# Mutating a nanobody against a DUF2188 protein

The target is a DUF2188 domain-containing protein from the Terrabacteria group.

Target sequence: MAPSFEVWQSPGGKRWAGEDQEEAMLVARRSRRAGTVTELAEVFNPSGELRLRRLAHFDDRVRADRPL

Starting nanobody, numbered sequentially along the chain: DVQLVESGGGLVQAGGSLRLSCAASGFTVGDNSMYWGRQAPGKGREWVSGILAFSGRTYYASSVKGRFTISRDNAKNTLYLQMNNLKPEDTALYYCATVQPARFGGGLLKLYWGQGTQVTVSS

Predicted complex (target, then binder):
């Protein structure tokens, strides 16, 4: 049974879905944009039960007035 | 809001057929990966079939391959499962599922499911 992968971005929505983890990760990294959150998740079935797990989470929200 | 409503379950004799429907709202079925799962009494949830967003490529558990067909009708925003040559071991609560952003919380994804429709296959 093949897992599937999803790349999402907020704001913006779904960017990609497919079967290849390496391609999914490449898309997730290349989708990163200032002011967005980009997330890669895997839909998988380790014991026959459908599950979701986060593989990557890129929080690129930056405010110029944020204290250091 | 994400909502998934399954229908089309019932009682059928072994060798029979049923077509399940999953009416979706709050998102577009064709733009999202969609899945069917099932849960037999006293057992865990089991993945049955999936259809990927955009490409529409389909996948099946080995126990149903060749007997079940997943499909969608984007005009009706509905997912289907055609079940042929049903067996008593197919008896379960059948539910559809999809991935969507969590209602609250930036960027978190959740797996959403419907309440399910009962399929009972008598010998």
């Amino acid at each position: 049974m093949a897992p599937s992968f999803e790349v999402w971005q907020s704001p913006g929505g779904k960017r990609w879905a497919g079967e290849d983890q390496e391609e999914a990760m490449l898309v997730a990294r290349r989708s990163r944009r200032a002011g967005t959150v980009t997330e890669l998740a895997e839909v998988f079935n380790p014991s026959g039960e459908l599950r979701l797990r986060r593989l990557a989470h890129f929080d690129d929200r930056v405010r110029a007035d944020r204290p250091l | 809001d994400v909502q998934l409503v399954e229908s089309g379950g019932g009682l059928v004799q072994a060798g029979g057929s049923l077509r399940l429907s999953c009416a979706a709202s709050g998102f577009t079925v064709g733009d999202n990966s969609m899945y069917w799962g099932r849960q037999a009494p006293g057992k865990g949830r089991e993945w049955v079939s999936g259809i990927l967003a955009f490409s529409g490529r389909t996948y099946y558990a080995s126990s149903v391959k060749g007997r079940f067909t997943i499909s969608r009708d984007n005009a009706k925003n509905t997912l289907y499962l055609q079940m042929n040559n049903l067996k008593p071991e197919d008896t379960a609560l059948y539910y559809c599922a999809t991935v969507q952003p969590a209602r609250f919380g930036g960027g978190l994804l959740k797996l959403y499911w419907g309440q399910g429709t009962q399929v009972t296959v008598s010998s």

All structures and effects on binding here are computed rather than measured, reflecting how a structure prediction model judges the interface.

## 1. Y35S/P101T

What happens when the starting nanobody takes Y35S in CDR1 and P101T in CDR3?

The pair is predicted to be harmful, so the starting design remains the template, the best design so far. In it, binder Tyr35 hydrogen-bonds to target Ser4 and rests against Val43 and Leu50, while binder Pro101 meets target Trp8. The variant cannot be placed reliably on the target. Small polar residues probably sacrifice nonpolar contact, but the two effects cannot be separated.

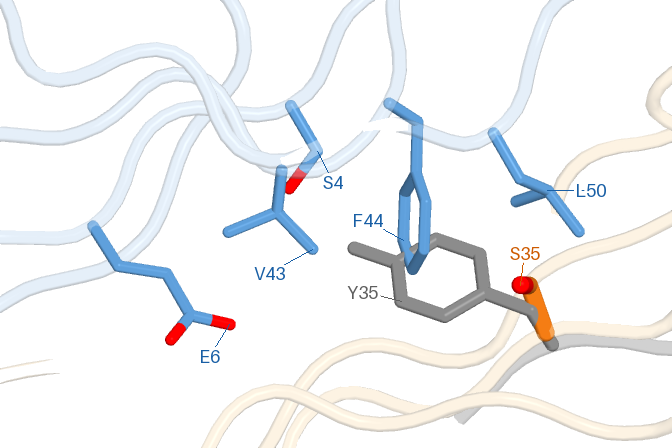
Y35S near target Ser4, Val43 and Leu50, with the old side chain in gray, the new one in orange and target residues in blue. Throughout, dashed lines are the polar contacts of just the one model drawn; the text counts only contacts that most of the models share.

## 2. S33R/V99Y

How does the nanobody fare with larger side chains, S33R in CDR1 and V99Y in CDR3?

It ranks far worse, and both are dropped. The template's Ser33 hydrogen-bonds to target Glu6, and its Val99 touches target Leu52. Arginine might seem a natural partner for glutamate, yet no dependable binding arrangement emerges. One or both replacements may be too bulky.

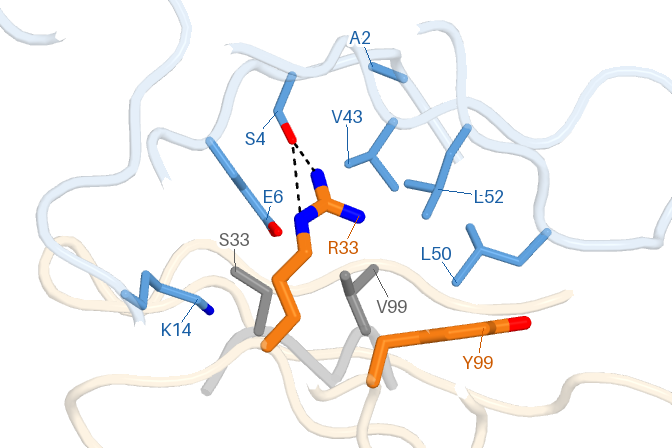
S33R/V99Y amid target residues including Glu6, Lys14 and Leu52.

## 3. L111M

Does L111M in CDR3 make a difference?

It is predicted to be harmless but no real improvement, so leucine stays. Binder Leu111 lies against target Leu50 and Arg51, whereas methionine reaches Val43 and Leu50. A flexible hydrophobic side chain seems to cover this patch about equally well.

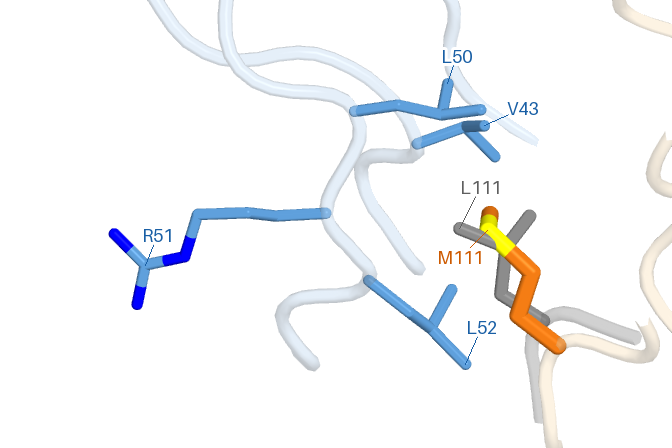
L111M beside target Val43, Leu50, Arg51 and Leu52.

## 4. L52I

What comes of L52I, which moves a side-chain branch in CDR2?

The result is a predicted gain, and this variant becomes the template. Binder Leu52 sits against target Gly18 and Glu19, while isoleucine only grazes these and Ser4, so the local contacts do not explain the gain. Elsewhere, binder Trp113 now meets target Leu50, perhaps reflecting a small shift in overall fit.

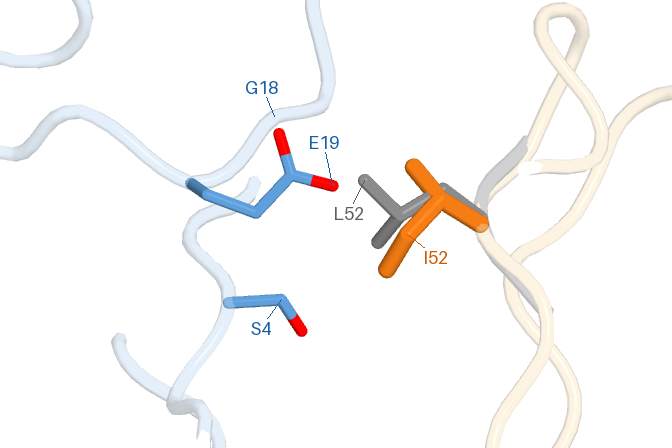
L52I next to target Ser4, Gly18 and Glu19.

## 5. S33N

How does S33N in CDR1 compare with the template?

By the model, it is more likely to bind, and the mutation is kept. Binder Ser33 now only brushes the target, but asparagine hydrogen-bonds to target Glu6 and the Phe5 backbone. Its amide appears to have the reach and polarity this strand needs. Binder Ile52 and Arg57 also settle against target Gly18 and Glu19, respectively, although binder Phe54 leaves target Lys14.

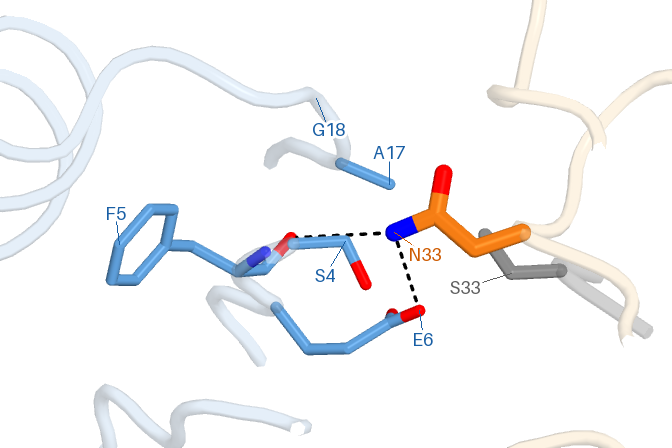
S33N with target Phe5, Glu6, Ala17 and Gly18.

## 6. L109P

What is the effect of placing proline in CDR3 through L109P?

A large predicted loss follows, and the template stands. Binder Leu109 leans on target Trp8 and hydrogen-bonds through its backbone to target Glu39. The variant has no trustworthy modelled position. Proline lacks a backbone NH and restricts the loop's shape, either of which could disturb these contacts.

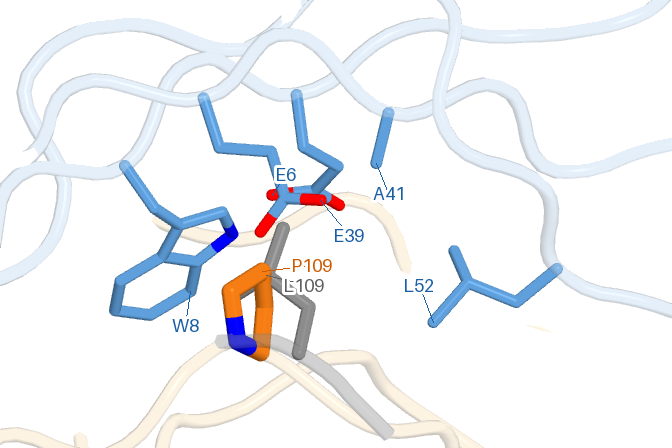
L109P near target Trp8, Glu39 and Ala41.

## 7. L111T

Where does the CDR3 mutation L111T rank?

It ranks far worse and is discarded. The template's Leu111 touches target Leu50, but with threonine the model cannot settle on a complex. Since methionine is tolerated, this position probably needs a longer, more hydrophobic side chain than threonine offers.

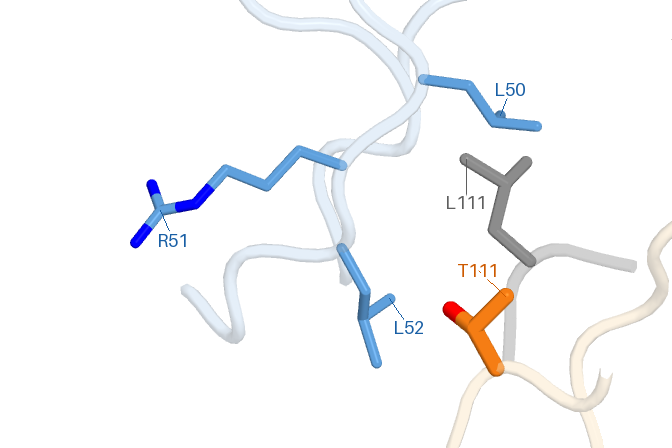
L111T alongside target Leu50, Arg51 and Leu52.

## 8. Y59H/P101R

What do Y59H in CDR2 and P101R in CDR3 do together?

They are predicted to be helpful, and both enter the template. Binder His59 retains tyrosine's hydrogen bond to target Glu19 but gives up its packing against Ala2 and Glu19. Binder Arg101 trades proline's contact with target Trp8 for hydrogen bonds to Ser10 and the Gln9 backbone. The new polar contacts may outweigh the lost packing, though neither mutation is tested alone.

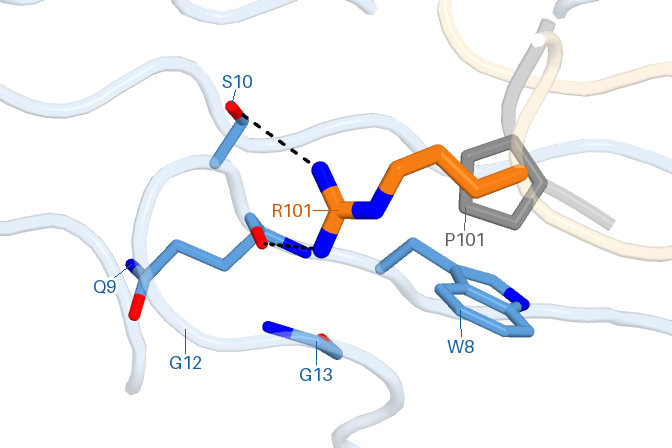
P101R by target Trp8, Gln9 and Ser10.

## 9. N32H/R57D

Which way do N32H in CDR1 and R57D in CDR2 move the prediction?

This variant is expected to be a weaker binder and is set aside. Binder Arg57 forms a salt bridge with target Glu19, whereas aspartate puts a negative charge beside it. Binder His32 touches target Lys14 without asparagine's hydrogen bond, and binder Gln100 loses target Trp8. Repulsion and lost bonds plausibly outweigh the added contact of binder Leu111 with target Val43 and Leu52.

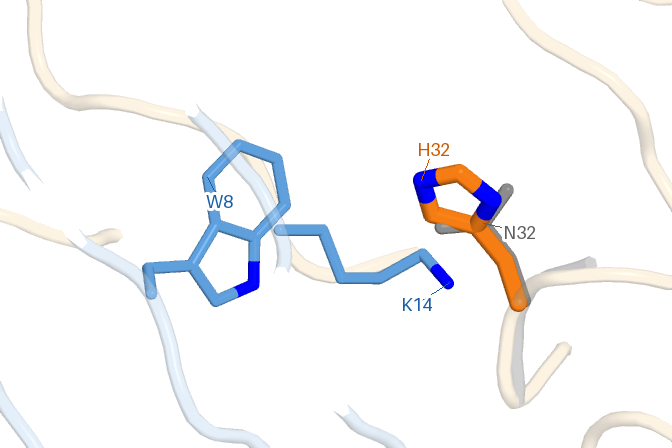
N32H with target Trp8 and Lys14.

## 10. I52H/H59K

How does the model respond to the CDR2 pair I52H/H59K?

It finds the variant much less likely to bind, so neither mutation is kept. Binder Lys59 replaces a hydrogen bond to target Glu19 with a salt bridge, but binder His52 touches only Glu19, losing isoleucine's contact with target Gly18. Binder Asn33 also loses the target's Phe5 backbone, and binder Ala53 leaves target Ala17. An extra charge pair apparently cannot offset a poorer fit along these strands.

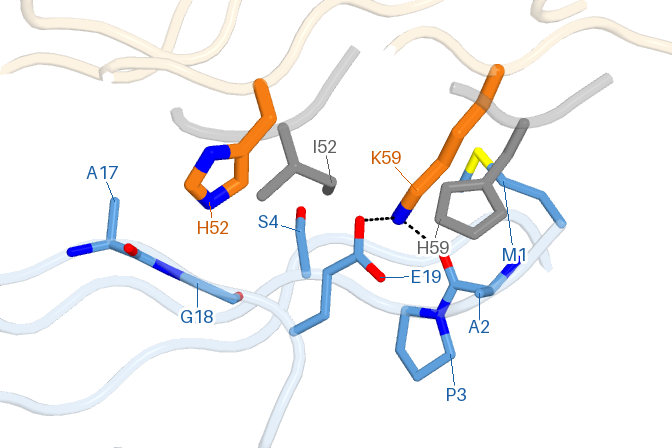
I52H/H59K among target Ala2, Ala17, Gly18 and Glu19.

## 11. N32S/L108P

What follows from combining N32S in CDR1 with L108P in CDR3?

The combination ranks better and becomes the template. Binder Ser32 preserves the hydrogen bond to target Lys14, while binder Pro108 abandons leucine's packing against target Trp8 and Glu39 and makes no lasting contact.

Elsewhere, binder Arg101 exchanges its bonds to target Gln9 and Ser10 for a salt bridge with Glu39. Binder Asn33 gains a hydrogen bond to the target's Gly18 backbone, and binder Val99 takes over from Gln100 against target Trp8. Proline may reshape CDR3 favorably, but the predicted gain belongs to the pair.

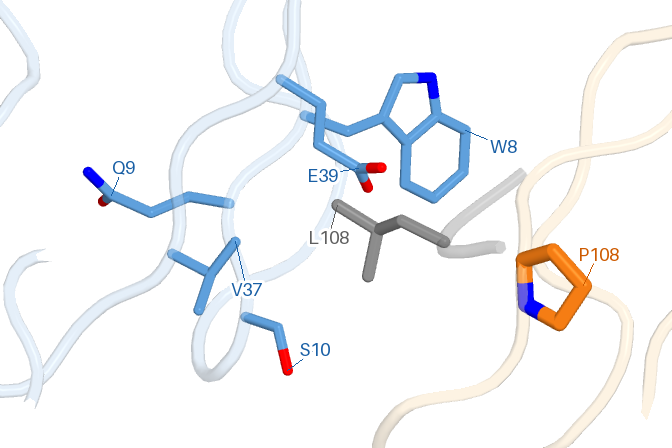
L108P near target Trp8, Gln9, Ser10 and Glu39.

## 12. R57H

Does R57H in CDR2 alter the ranking?

The ranking is essentially unchanged, and arginine stays. Binder His57 still lies against target Glu19, with a hydrogen bond replacing the salt bridge. A polar partner therefore seems sufficient here, even without a full positive charge.

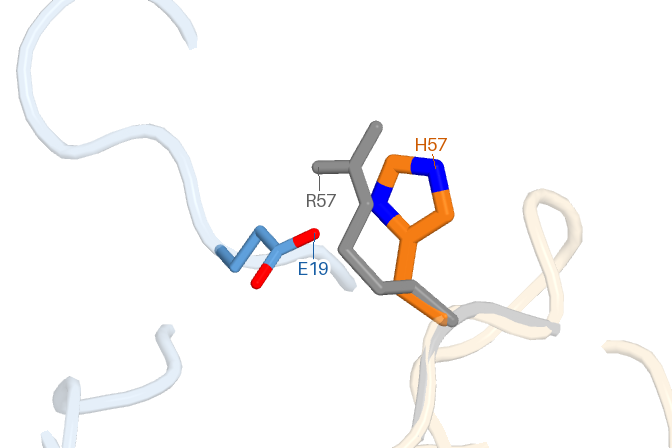
R57H beside target Glu19.

## 13. S32T/R57K

How do two conservative mutations, S32T in CDR1 and R57K in CDR2, turn out?

They bring a predicted loss and are not adopted. Binder Thr32 keeps the hydrogen bond to target Lys14, and binder Lys57 keeps the packing and salt bridge with target Glu19, so their own contacts offer no explanation. Binder Asn33 does lose its bond to target Glu6, which suggests an indirect cost.

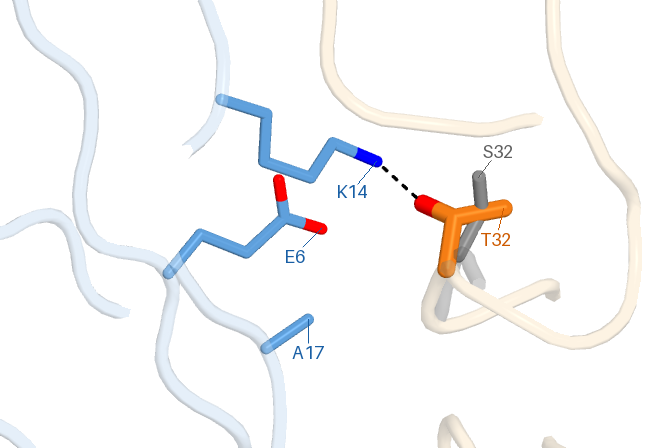
S32T with target Glu6, Lys14 and Ala17.

## 14. N33F/H59K

What results when N33F in CDR1 accompanies H59K in CDR2?

A much weaker binder is expected, and the template is retained. Binder Phe33 presses against target Glu6 and Ala17 but cannot reproduce asparagine's hydrogen bonds to Glu6 and the Phe5 and Gly18 backbones. Binder Tyr35, Ile52 and Ala53 also lose contacts, although Lys59 again forms a salt bridge with target Glu19. Losing the amide is a likely cause, but H59K may contribute.

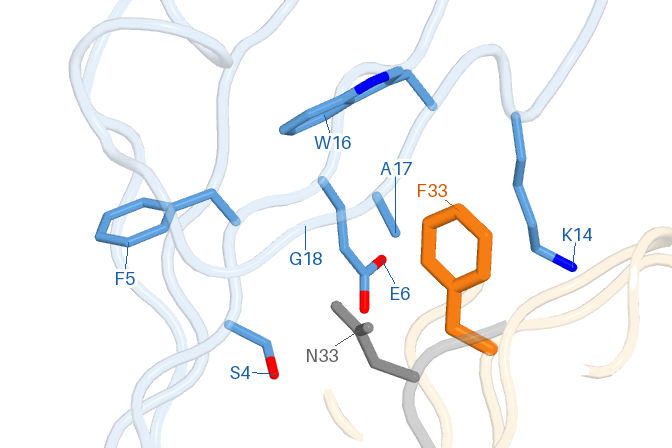
N33F among target Phe5, Glu6, Ala17 and Gly18.

## 15. V99K/L111V

What does the model make of V99K/L111V in CDR3?

The pair is predicted to be very harmful and is left behind. The template's Val99 contacts target Glu6 and Trp8, and its Leu111 spans target Val43, Leu50, Arg51 and Leu52. The variant's placement is too uncertain to assign contacts. Lysine may fit poorly into valine's space, while the shorter Val111 may leave the target's hydrophobic patch underfilled.

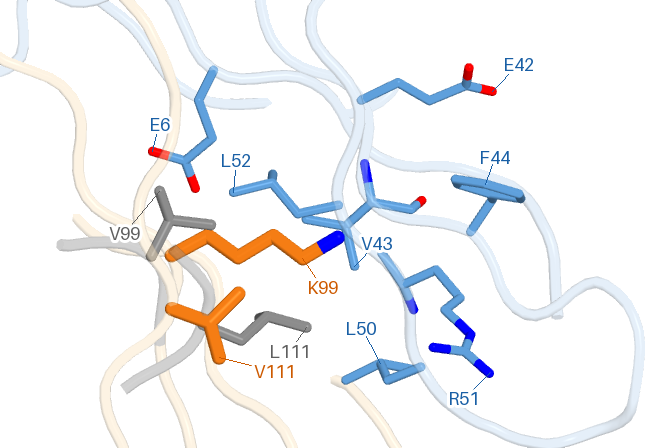
V99K/L111V laid onto the template's pose, near target Glu6, Val43, Leu50 and Leu52.

## 16. N33Q/L111F

How do N33Q in CDR1 and L111F in CDR3 fare, each adding size with similar chemistry?

Together they rank far worse, and neither is carried forward. Binder Phe111 touches the same target residues as leucine. Binder Gln33 hydrogen-bonds to target Ser4 and rests against Glu6 and Ala17, losing asparagine's bonds, while binder Ile52, Ala53 and Val99 shed contacts. The longer amide may be misaligned, though crowding by phenylalanine cannot be excluded.

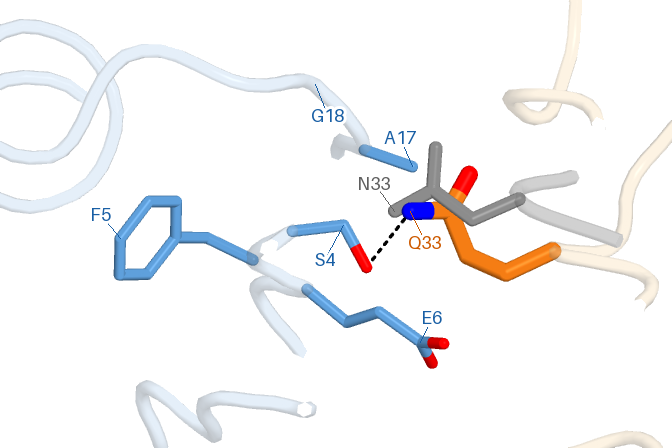
N33Q next to target Ser4, Phe5, Glu6 and Gly18.

## 17. L109Y

What happens when L109Y puts an aromatic ring into CDR3?

Binding becomes far less likely, by the model, so leucine remains. Binder Leu109 nestles against target Trp8 and Glu39, and the tyrosine variant yields no reliable complex. Although aromatic rings can stack with tryptophan, this space may only suit something smaller.

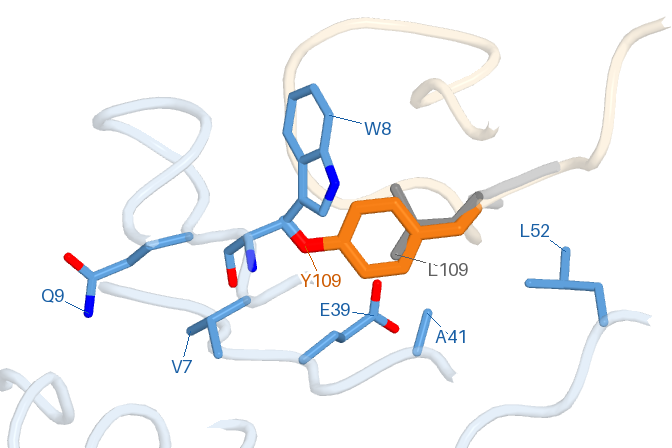
L109Y amid target Trp8, Glu39, Ala41 and Leu52.

## 18. Y35L

How does Y35L in CDR1 affect the design?

The predicted loss is large, and tyrosine is kept. Binder Leu35 still touches target Met1 and Leu50 but loses Val43 and the hydrogen bond to Ser4. Binder Asn33 and Trp47 also lose their hydrogen bonds to the target's backbone. Tyrosine's ring and hydroxyl seem to help hold the surrounding interface in place.

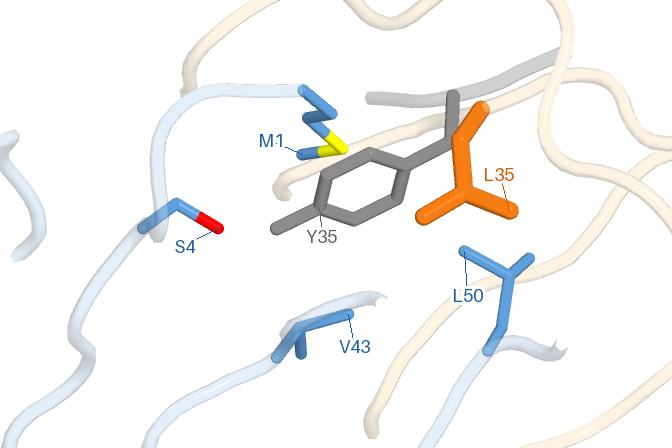
Y35L with target Met1, Ser4, Val43 and Leu50.

## 19. L109P

What does L109P do now that the template's CDR3 carries Arg101 and Pro108?

It ranks worse, though less sharply than before, and is not adopted. Binder Pro109 keeps leucine's contact with target Trp8 but not with Glu39. Binder Arg101 loses its salt bridge to target Glu39, and binder Leu111 leaves target Val43, which new contacts elsewhere apparently fail to offset. This template's Leu109 has no backbone hydrogen bond to the target to lose, which may soften the penalty.

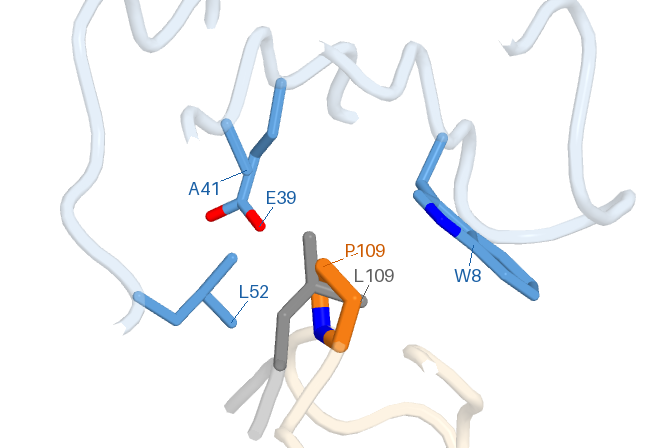
L109P beside target Trp8, Glu39, Ala41 and Leu52.

## The best design and what the target favors

Variant 11 is the best overall, carrying N32S/S33N/L52I/Y59H/P101R/L108P. It ranks far better than the starting nanobody, and its interface is predicted with confidence.

Final sequence: DVQLVESGGGLVQAGGSLRLSCAASGFTVGDSNMYWGRQAPGKGREWVSGIIAFSGRTHYASSVKGRFTISRDNAKNTLYLQMNNLKPEDTALYYCATVQRARFGGGPLKLYWGQGTQVTVSS

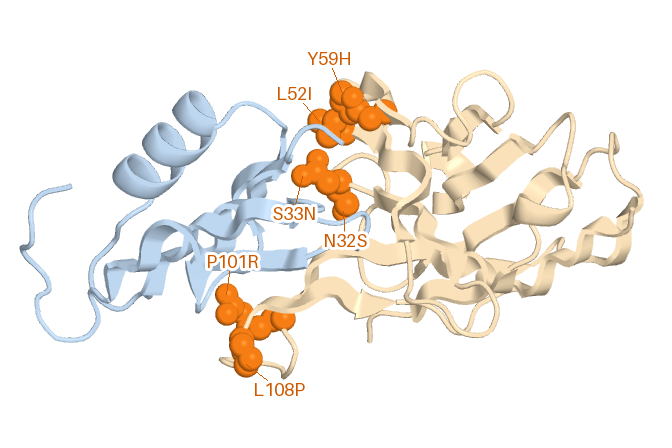
The whole final complex, with the target in pale blue, the binder in pale orange and side chains that differ from the start as orange spheres.

In CDR1, the predictions favor precisely sized hydrogen-bonding groups. Binder Asn33 links target Glu6 with the Phe5 and Gly18 backbones, binder Ser32 meets target Lys14, and binder Tyr35 combines a bond to target Ser4 with hydrophobic packing. In CDR2, they favor isoleucine at 52 against target Gly18, with hydrogen-bond donors facing target Glu19: arginine or histidine at 57, and histidine at 59.

The target's hydrophobic patch around Val43 and Leu50 is best covered by binder Tyr35, framework Trp47 and Trp113, and leucine or methionine at 111. Target Trp8 appears to prefer aliphatic partners, binder Val99 and Leu109, while binder Arg101 pairs with target Glu39.

The predictions argue against leucine at binder position 35, threonine at 111, and proline or tyrosine at 109. Paired mutations suggest, less directly, avoiding residues larger than asparagine at 33, bulky ones at 99, histidine at 52, a negative charge at 57 and lysine at 59. Throughout, preserving the surrounding hydrogen bonds and packing seems to matter more than adding a salt bridge.